The target is the CXXC motif containing zinc binding protein from Notodromas monacha, possibly a single domain of it.

Target sequence: MMVKIGLQIKARLEYLSKLNIQDEAYLRVFKAKCTNCGEVTKHMDFTRFDKEALSGGRGHAMLHYKCKLCSRENHMSLLPLTLQPYYGIESENFKTIAEFDCHGLELVDFIPTKGWRVEVENSHKKFEDVDLAEREWMNYDDCAKVSVGVYELEHCFVKIPQHVVIVMSNRPICD

Starting nanobody, numbered sequentially along the chain: EVQLVESGGGVVQPGGSLRLSCVASRIDVDDYNMAWYRQTPGNQRDWLATIFWDDDTEYADSVKGRFTVSRDNAKNTVYLQMNSLRPEDTALYYCRDNVFGYWGQGTLVTVSS

All structures and effects on binding described here are computed estimates, presumably reasonable, and none has been measured.

## Design 1

The starting nanobody, which serves as the reference, receives D30->F in CDR1 and D54->N in CDR2. D30 forms a salt bridge with target K42, while D54 forms one with target R48 and a backbone hydrogen bond to K68. Our model estimates that the substitutions greatly diminish binding. No reliable complex emerges, and the reference stands. Each change removes a negative charge facing a basic residue, a likely cost, although their shares cannot be separated.

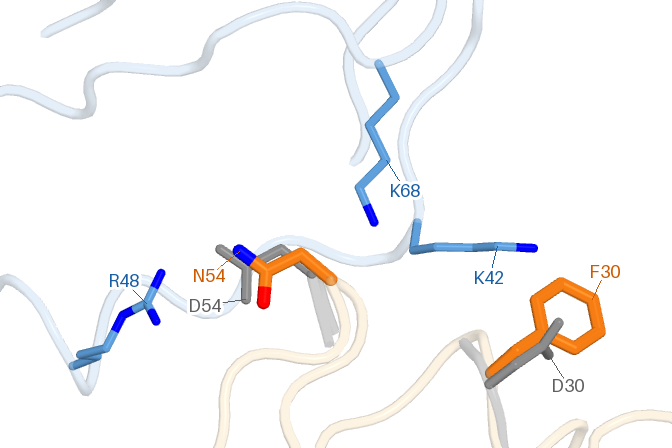
D30->F and D54->N are overlaid on the reference pose near target K42, R48 and K68, with old side chains gray, new ones orange and target residues blue. Dashes in these pictures mark polar contacts in a single prediction; the text goes by what most predictions agree on, which may be fewer bonds.

## Design 2

This design combines D56->E in CDR2 with G101->E in CDR3. D56 forms a salt bridge with target R48, and G101 has no consistent contact. Compared with the reference, the variant is predicted to bind better, and it becomes the new reference. E56 only grazes R48, but E101 gains a salt bridge with target K114. Placing a carboxylate beside this loop lysine plausibly outweighs the lost pairing, though neither substitution is tested alone.

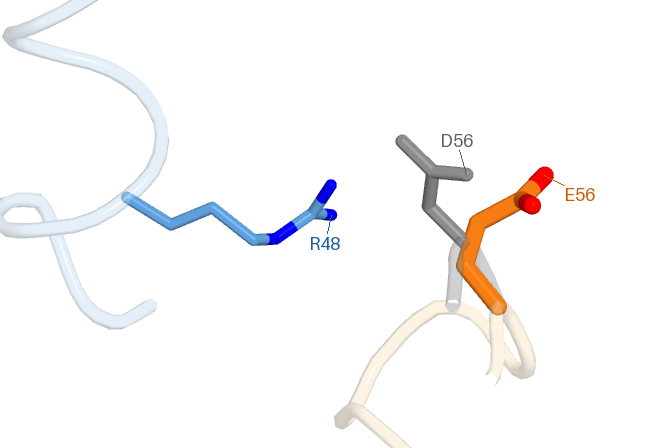
D56->E is shown with target R48.

## Design 3

The substitutions are D31->L in CDR1 and Y102->F in CDR3. D31 forms a salt bridge with target K31, rests against K42 and H43, and hydrogen-bonds to the side chain and backbone of H43. Y102 hydrogen-bonds to target E134. Following these changes, the complex is predicted to be far less stable, and the reference is kept. The variant cannot be placed with confidence. Leucine lacks the carboxylate and phenylalanine the hydroxyl, so lost polar bonds at either site could be responsible.

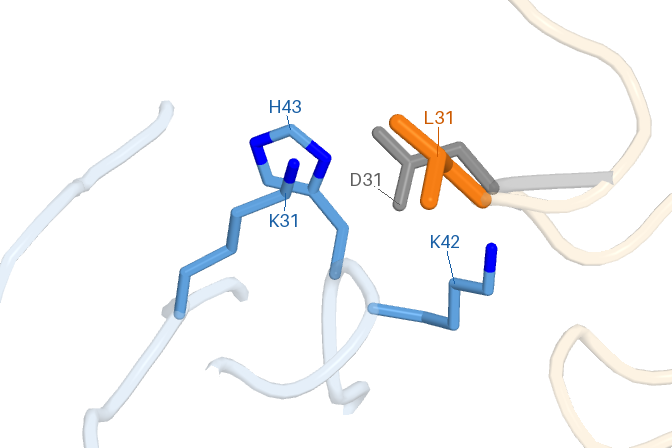
D31->L is overlaid on the reference pose beside target K31, K42 and H43.

## Design 4

N33->H in CDR1 accompanies V99->G in CDR3. N33 brushes target D45, and V99 packs against V29 and I111 on the target's strands. In terms of predicted binding, the pair makes the nanobody far inferior to the reference, and it is dropped. No dependable pose is found. Glycine would leave the hydrophobic patch uncovered and loosen CDR3, and the larger histidine may add crowding.

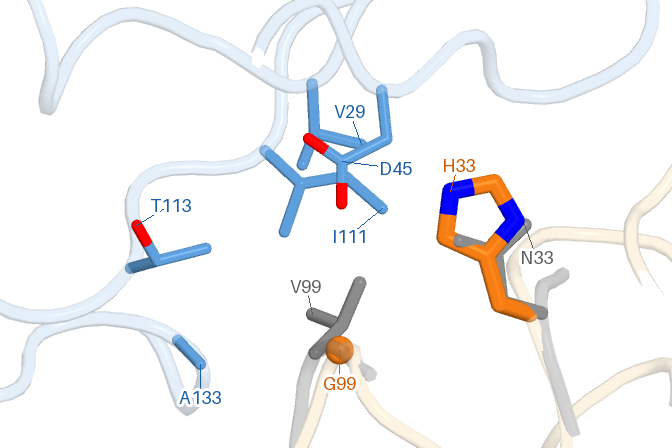
V99->G and N33->H are overlaid on the reference pose with target V29, D45, I111, T113 and A133.

## Design 5

CDR1 receives D31->E and N33->D. D31 engages target K31, K42 and H43, while N33 lies at the edge of D45. Our model estimates that binding is essentially unchanged, so the reference remains.

E31 keeps the K31 salt bridge and adds one with K42, but loses a hydrogen bond to the H43 backbone. Binder D30 gives up its own bridge to K42, and binder W53 trades contact with target H43 for T41. D33 still only skims D45, now with a like charge. The gains and losses appear to cancel.

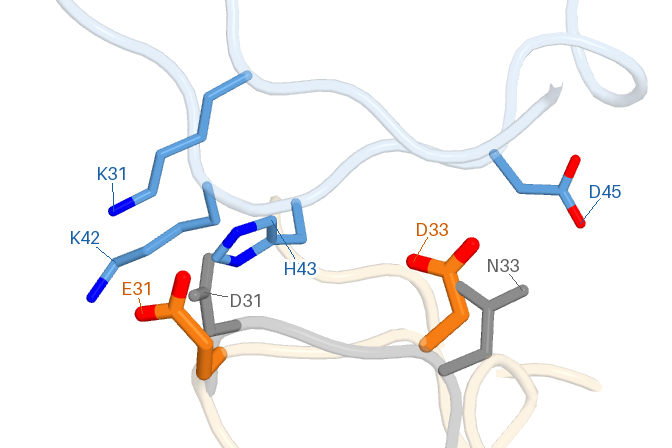
D31->E and N33->D are shown with target K31, K42, H43 and D45.

## Design 6

The same positions receive D31->Y and N33->P, replacing the aspartate bonded to target K31 and H43 and the asparagine near D45. Against the reference, predicted binding is much worse, and neither substitution is retained. The binding mode is uncertain. Tyrosine puts a bulky neutral ring where a charge paired with lysine, and proline may distort the end of CDR1.

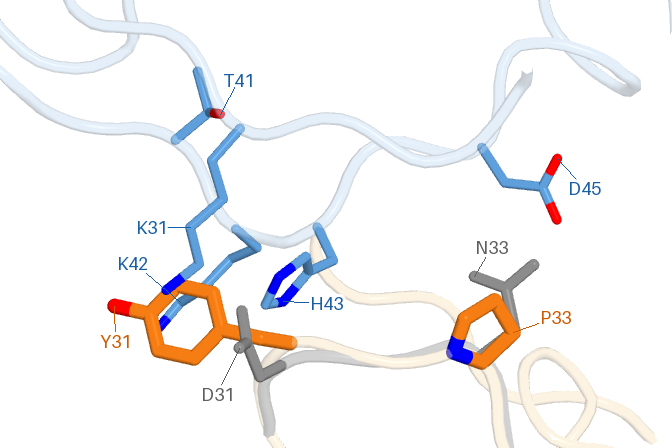
D31->Y and N33->P are overlaid on the reference pose with target K31, T41, K42, H43 and D45.

## Design 7

CDR3 receives V99->A and F100->Q. V99 sits against target V29 and I111, and F100 against A133 and E134. With these substitutions, the modelled complex is much less stable, and the reference holds. No convincing pose results. A shorter side chain at 99 and a polar one at 100 probably remove much of the loop's nonpolar packing.

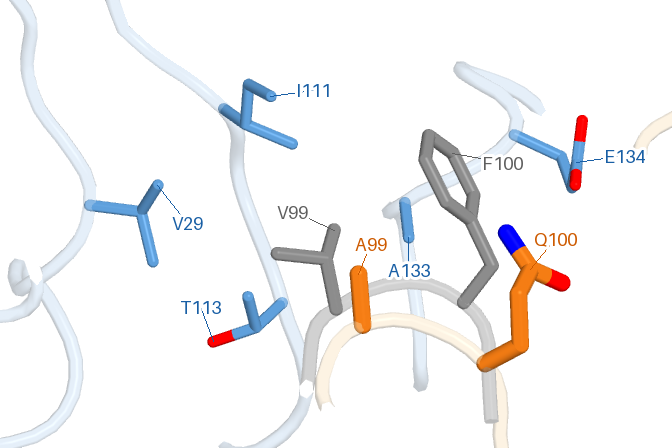
V99->A and F100->Q are overlaid on the reference pose with target V29, I111, T113, A133 and E134.

## Design 8

Y32->A in CDR1 is paired with N98->L in CDR3. Y32 lies against target H43 and I111, while N98 makes a backbone hydrogen bond to R28 and also hydrogen-bonds to D45. As a binder, this design is expected to be far inferior to the reference and is set aside. Its position on the target is unresolved. Alanine gives up the aromatic surface, and leucine has no side-chain donor for D45, so either change could account for the result.

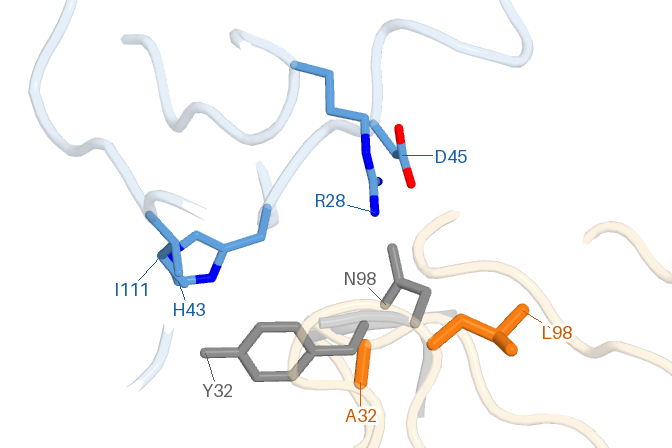
Y32->A and N98->L are overlaid on the reference pose with target R28, H43, D45 and I111.

## Design 9

This design carries E56->Y and V99->A. E56 makes only marginal contact with target R48, whereas V99 covers V29 and I111. Our model estimates a large loss of binding, leaving the reference in place. There is no trustworthy pose. Every design so far that shrinks V99 fares this way, suggesting that the patch needs more than a methyl group, although a second substitution is always present.

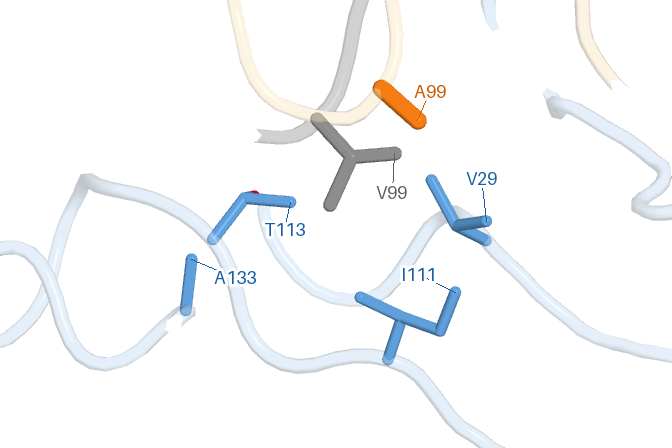
V99->A is shown with target V29, I111, T113 and A133.

## Design 10

CDR2 receives F52->Y and W53->F. F52 packs against R48 in a target helix, and W53 spans target K42, H43, M44, F49 and Y65. Relative to the reference, the variant is computed to bind much worse and is discarded. It adopts no well-defined pose, even though both positions stay aromatic. Phenylalanine probably cannot cover the broad surface that tryptophan does, and the added hydroxyl at 52 may be hard to accommodate.

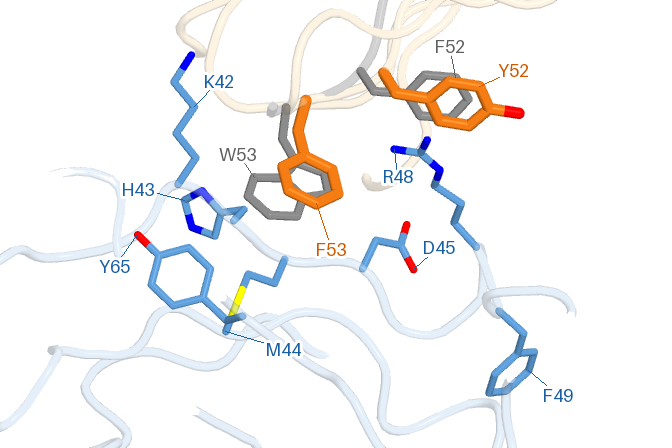
F52->Y and W53->F are shown with target K42, H43, M44, D45, R48, F49 and Y65.

## Design 11

The substitutions are E101->S and Y102->F in CDR3. E101 forms a salt bridge with target K114, and Y102 hydrogen-bonds to E134. After these changes, the predicted complex is far less stable, and the reference is unchanged. S101 only grazes target K114 and D131, and F102 has no persistent contact. Losing the charge and the hydroxyl together likely releases this end of CDR3.

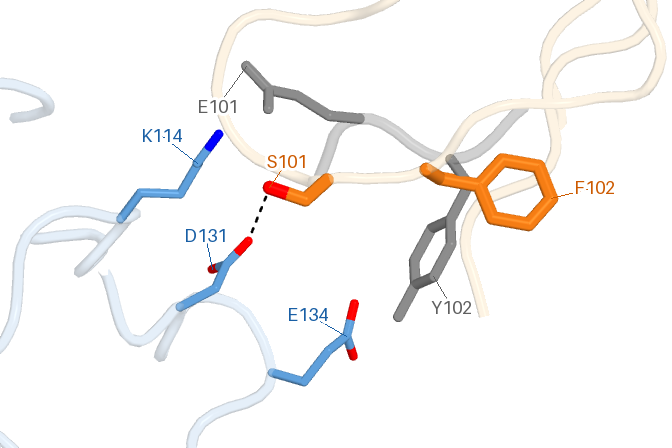
E101->S and Y102->F are shown with target K114, D131 and E134.

## Design 12

D31->N is combined with N98->R. D31 pairs with target K31 and contacts K42 and H43, while N98 bonds to R28 and D45. For binding the target, the pair is predicted to be far inferior to the reference and is not kept. No reliable placement is obtained. Asparagine preserves the shape of aspartate but not its charge. Arginine could in principle pair with D45, but it is long and brings a positive charge toward R28.

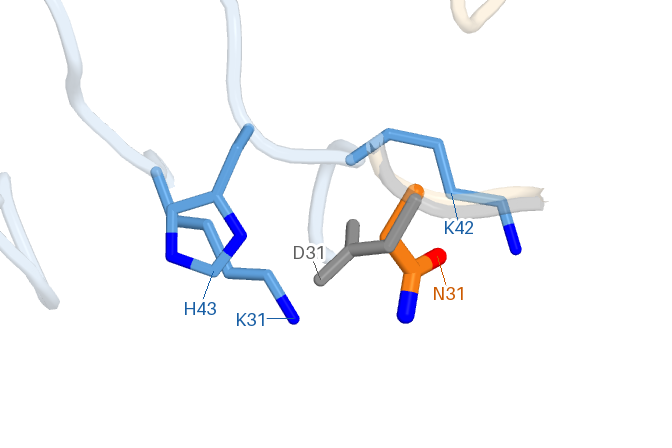
D31->N is overlaid on the reference pose beside target K31, K42 and H43.

## Design 13

D31->E returns, together with E58->D in CDR2. D31 is bonded to target K31 and H43 and lies against K42, while E58 has no steady partner. Our model estimates that the substitutions boost binding, and this design becomes the reference.

E31 reproduces the aspartate's contacts, including the H43 backbone bond missing in design 5, and D58 stays clear of the target. The contacts therefore do not explain the gain. Designs 5 and 13 suggest that position 31 accepts either acid, but do not show that glutamate itself is better.

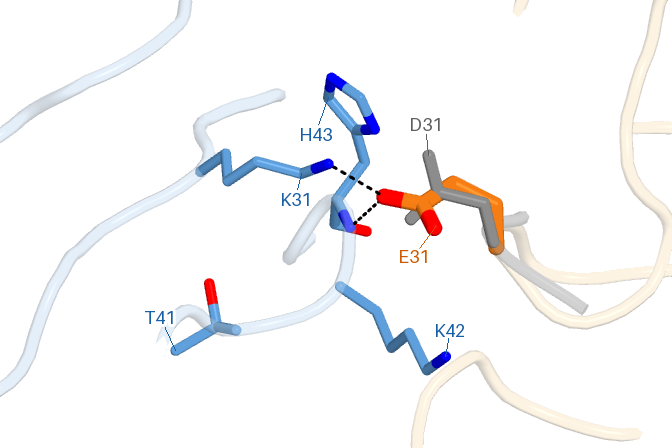
D31->E is shown with target K31, T41, K42 and H43.

## Design 14

CDR1 receives N33->T and A35->T. N33 lightly contacts target D45, and A35 has no regular contact. Set against the reference, the variant is predicted to bind better and replaces it. T33 still only brushes D45 and T35 gains no partner, but the pose shifts and binder D30 acquires a backbone hydrogen bond to target K42. The benefit may be indirect, with one or both β-branched threonines adjusting how CDR1 is presented.

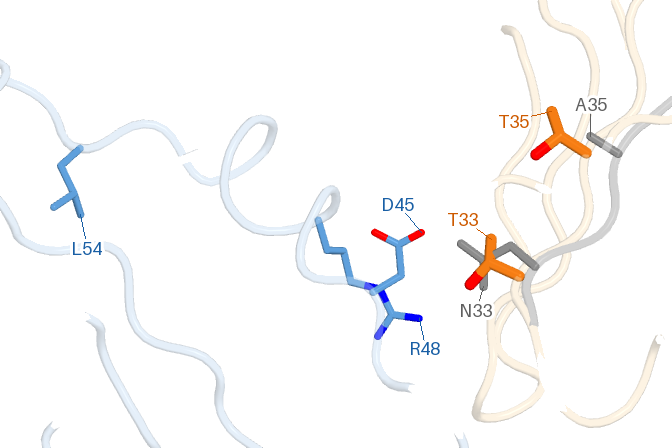
N33->T and A35->T are shown with target D45, R48 and L54.

## Design 15

This design has T33->L and F52->L. T33 borders target D45, and F52 rests on R48. Following the substitutions, the complex is expected to be much less stable, so the reference is retained. The pose is indeterminate. Leucine at 52 lacks the flat ring that suits packing against arginine, and at 33 it puts a larger nonpolar group near a carboxylate.

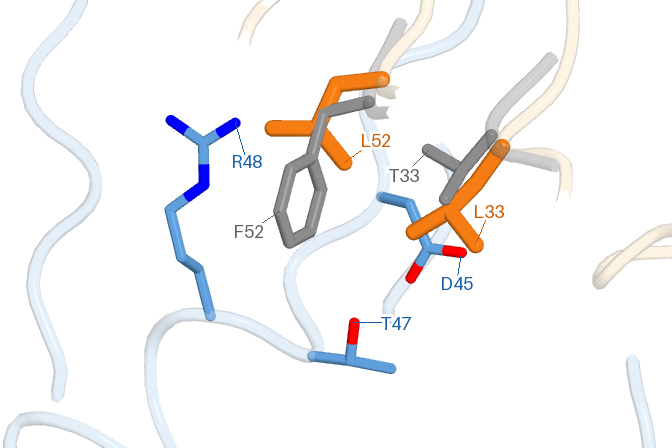
T33->L and F52->L are overlaid on the reference pose with target D45, T47 and R48.

## Design 16

F52->Y is paired with V99->F. F52 contacts target R48, and V99 contacts V29 and I111. In predicted binding, the pair leaves the nanobody far below the reference and is not carried forward. No credible pose is obtained. Phenylalanine may be too large for the valine's site, but F52->Y also occurs in design 10 and could contribute to both losses.

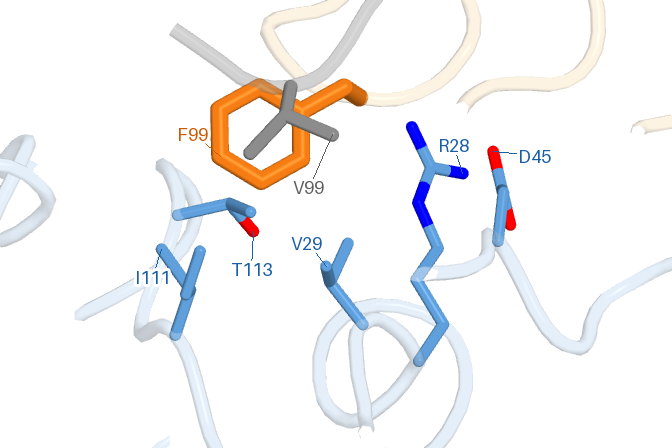
V99->F is shown with target R28, V29, D45, I111 and T113.

## Design 17

The substitutions are D54->Y and N98->W. In the current reference, D54 makes a backbone hydrogen bond to target K68, and N98 bonds to R28 and D45. Our model estimates that binding falls sharply, and the reference stays. The complex cannot be modelled with confidence. Large rings replace small polar side chains, which may disturb the loop shapes that these hydrogen bonds require.

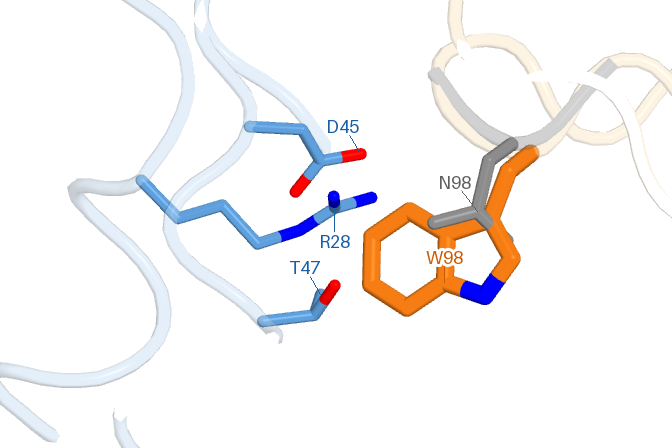
N98->W is overlaid on the reference pose with target R28, D45 and T47.

## Design 18

E56->D restores the starting residue, alongside V99->I. E56 no longer has a steady target contact, while V99 packs against V29 and I111. Compared with the reference, predicted binding is much worse, and the variant is dropped. D56 makes no consistent contact and I99 meets the same residues as valine, so the contacts do not account for the loss. A tight fit at 99 would agree with the other variants there, but an indirect effect of D56 is not excluded.

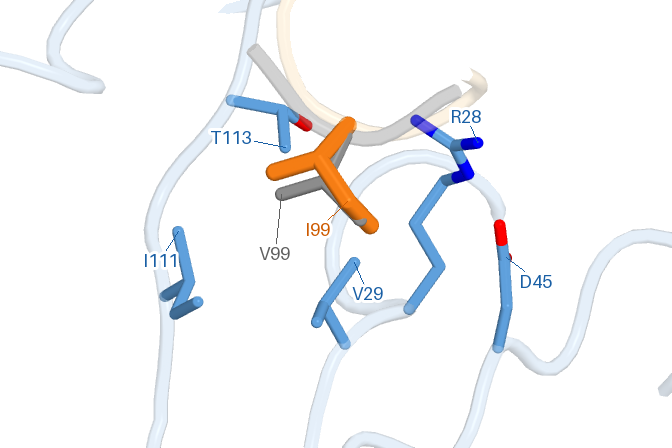
V99->I is shown with target R28, V29, D45, I111 and T113.

## Final design and target preferences

Design 14 is the best overall, carrying D31->E, N33->T, A35->T, D56->E, E58->D and G101->E. It is predicted to bind far better than the starting nanobody, with moderate confidence in the modelled interface.

Final sequence: EVQLVESGGGVVQPGGSLRLSCVASRIDVDEYTMTWYRQTPGNQRDWLATIFWDDETDYADSVKGRFTVSRDNAKNTVYLQMNSLRPEDTALYYCRDNVFEYWGQGTLVTVSS

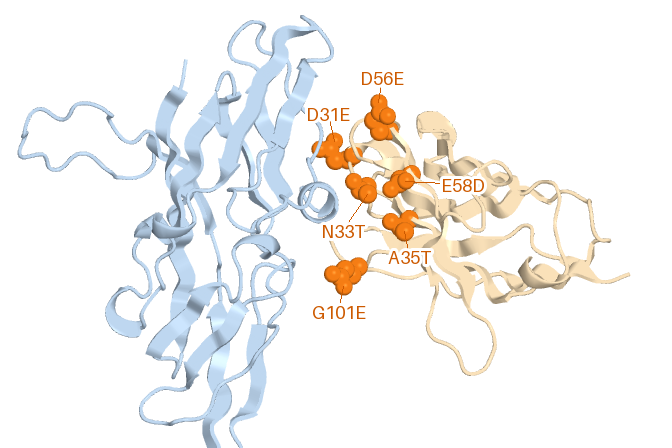
The final complex shows the target in pale blue and the binder in pale orange, with side chains that differ from the start as orange spheres.

The predictions favor acidic binder residues opposite the target's lysines: D30 with K42, aspartate or glutamate at 31 with K31, D55 with K68, and E101 with K114. Position 31 also hydrogen-bonds to target H43, and D54 makes a backbone bond to K68. Binder framework residue R71 lies near target K42, a possible repulsion that remains untested.

Packing appears to depend on closely matched side chains: binder Y32 against target H43, F52 against R48, the broad W53 ring across K42, H43, M44 and Y65, V99 on V29 and I111, and F100 on I111 and A133. The predictions also favor keeping binder N98 for its bonds to target R28 and D45, the Y102 hydroxyl for E134, and the threonine pair at 33 and 35.

Because every design changes two positions, individual preferences remain inferences. On that basis, the predictions argue against neutralizing the interface acids, resizing V99, altering the aromatic residues even conservatively, or placing bulky side chains at 33, 54 or 98.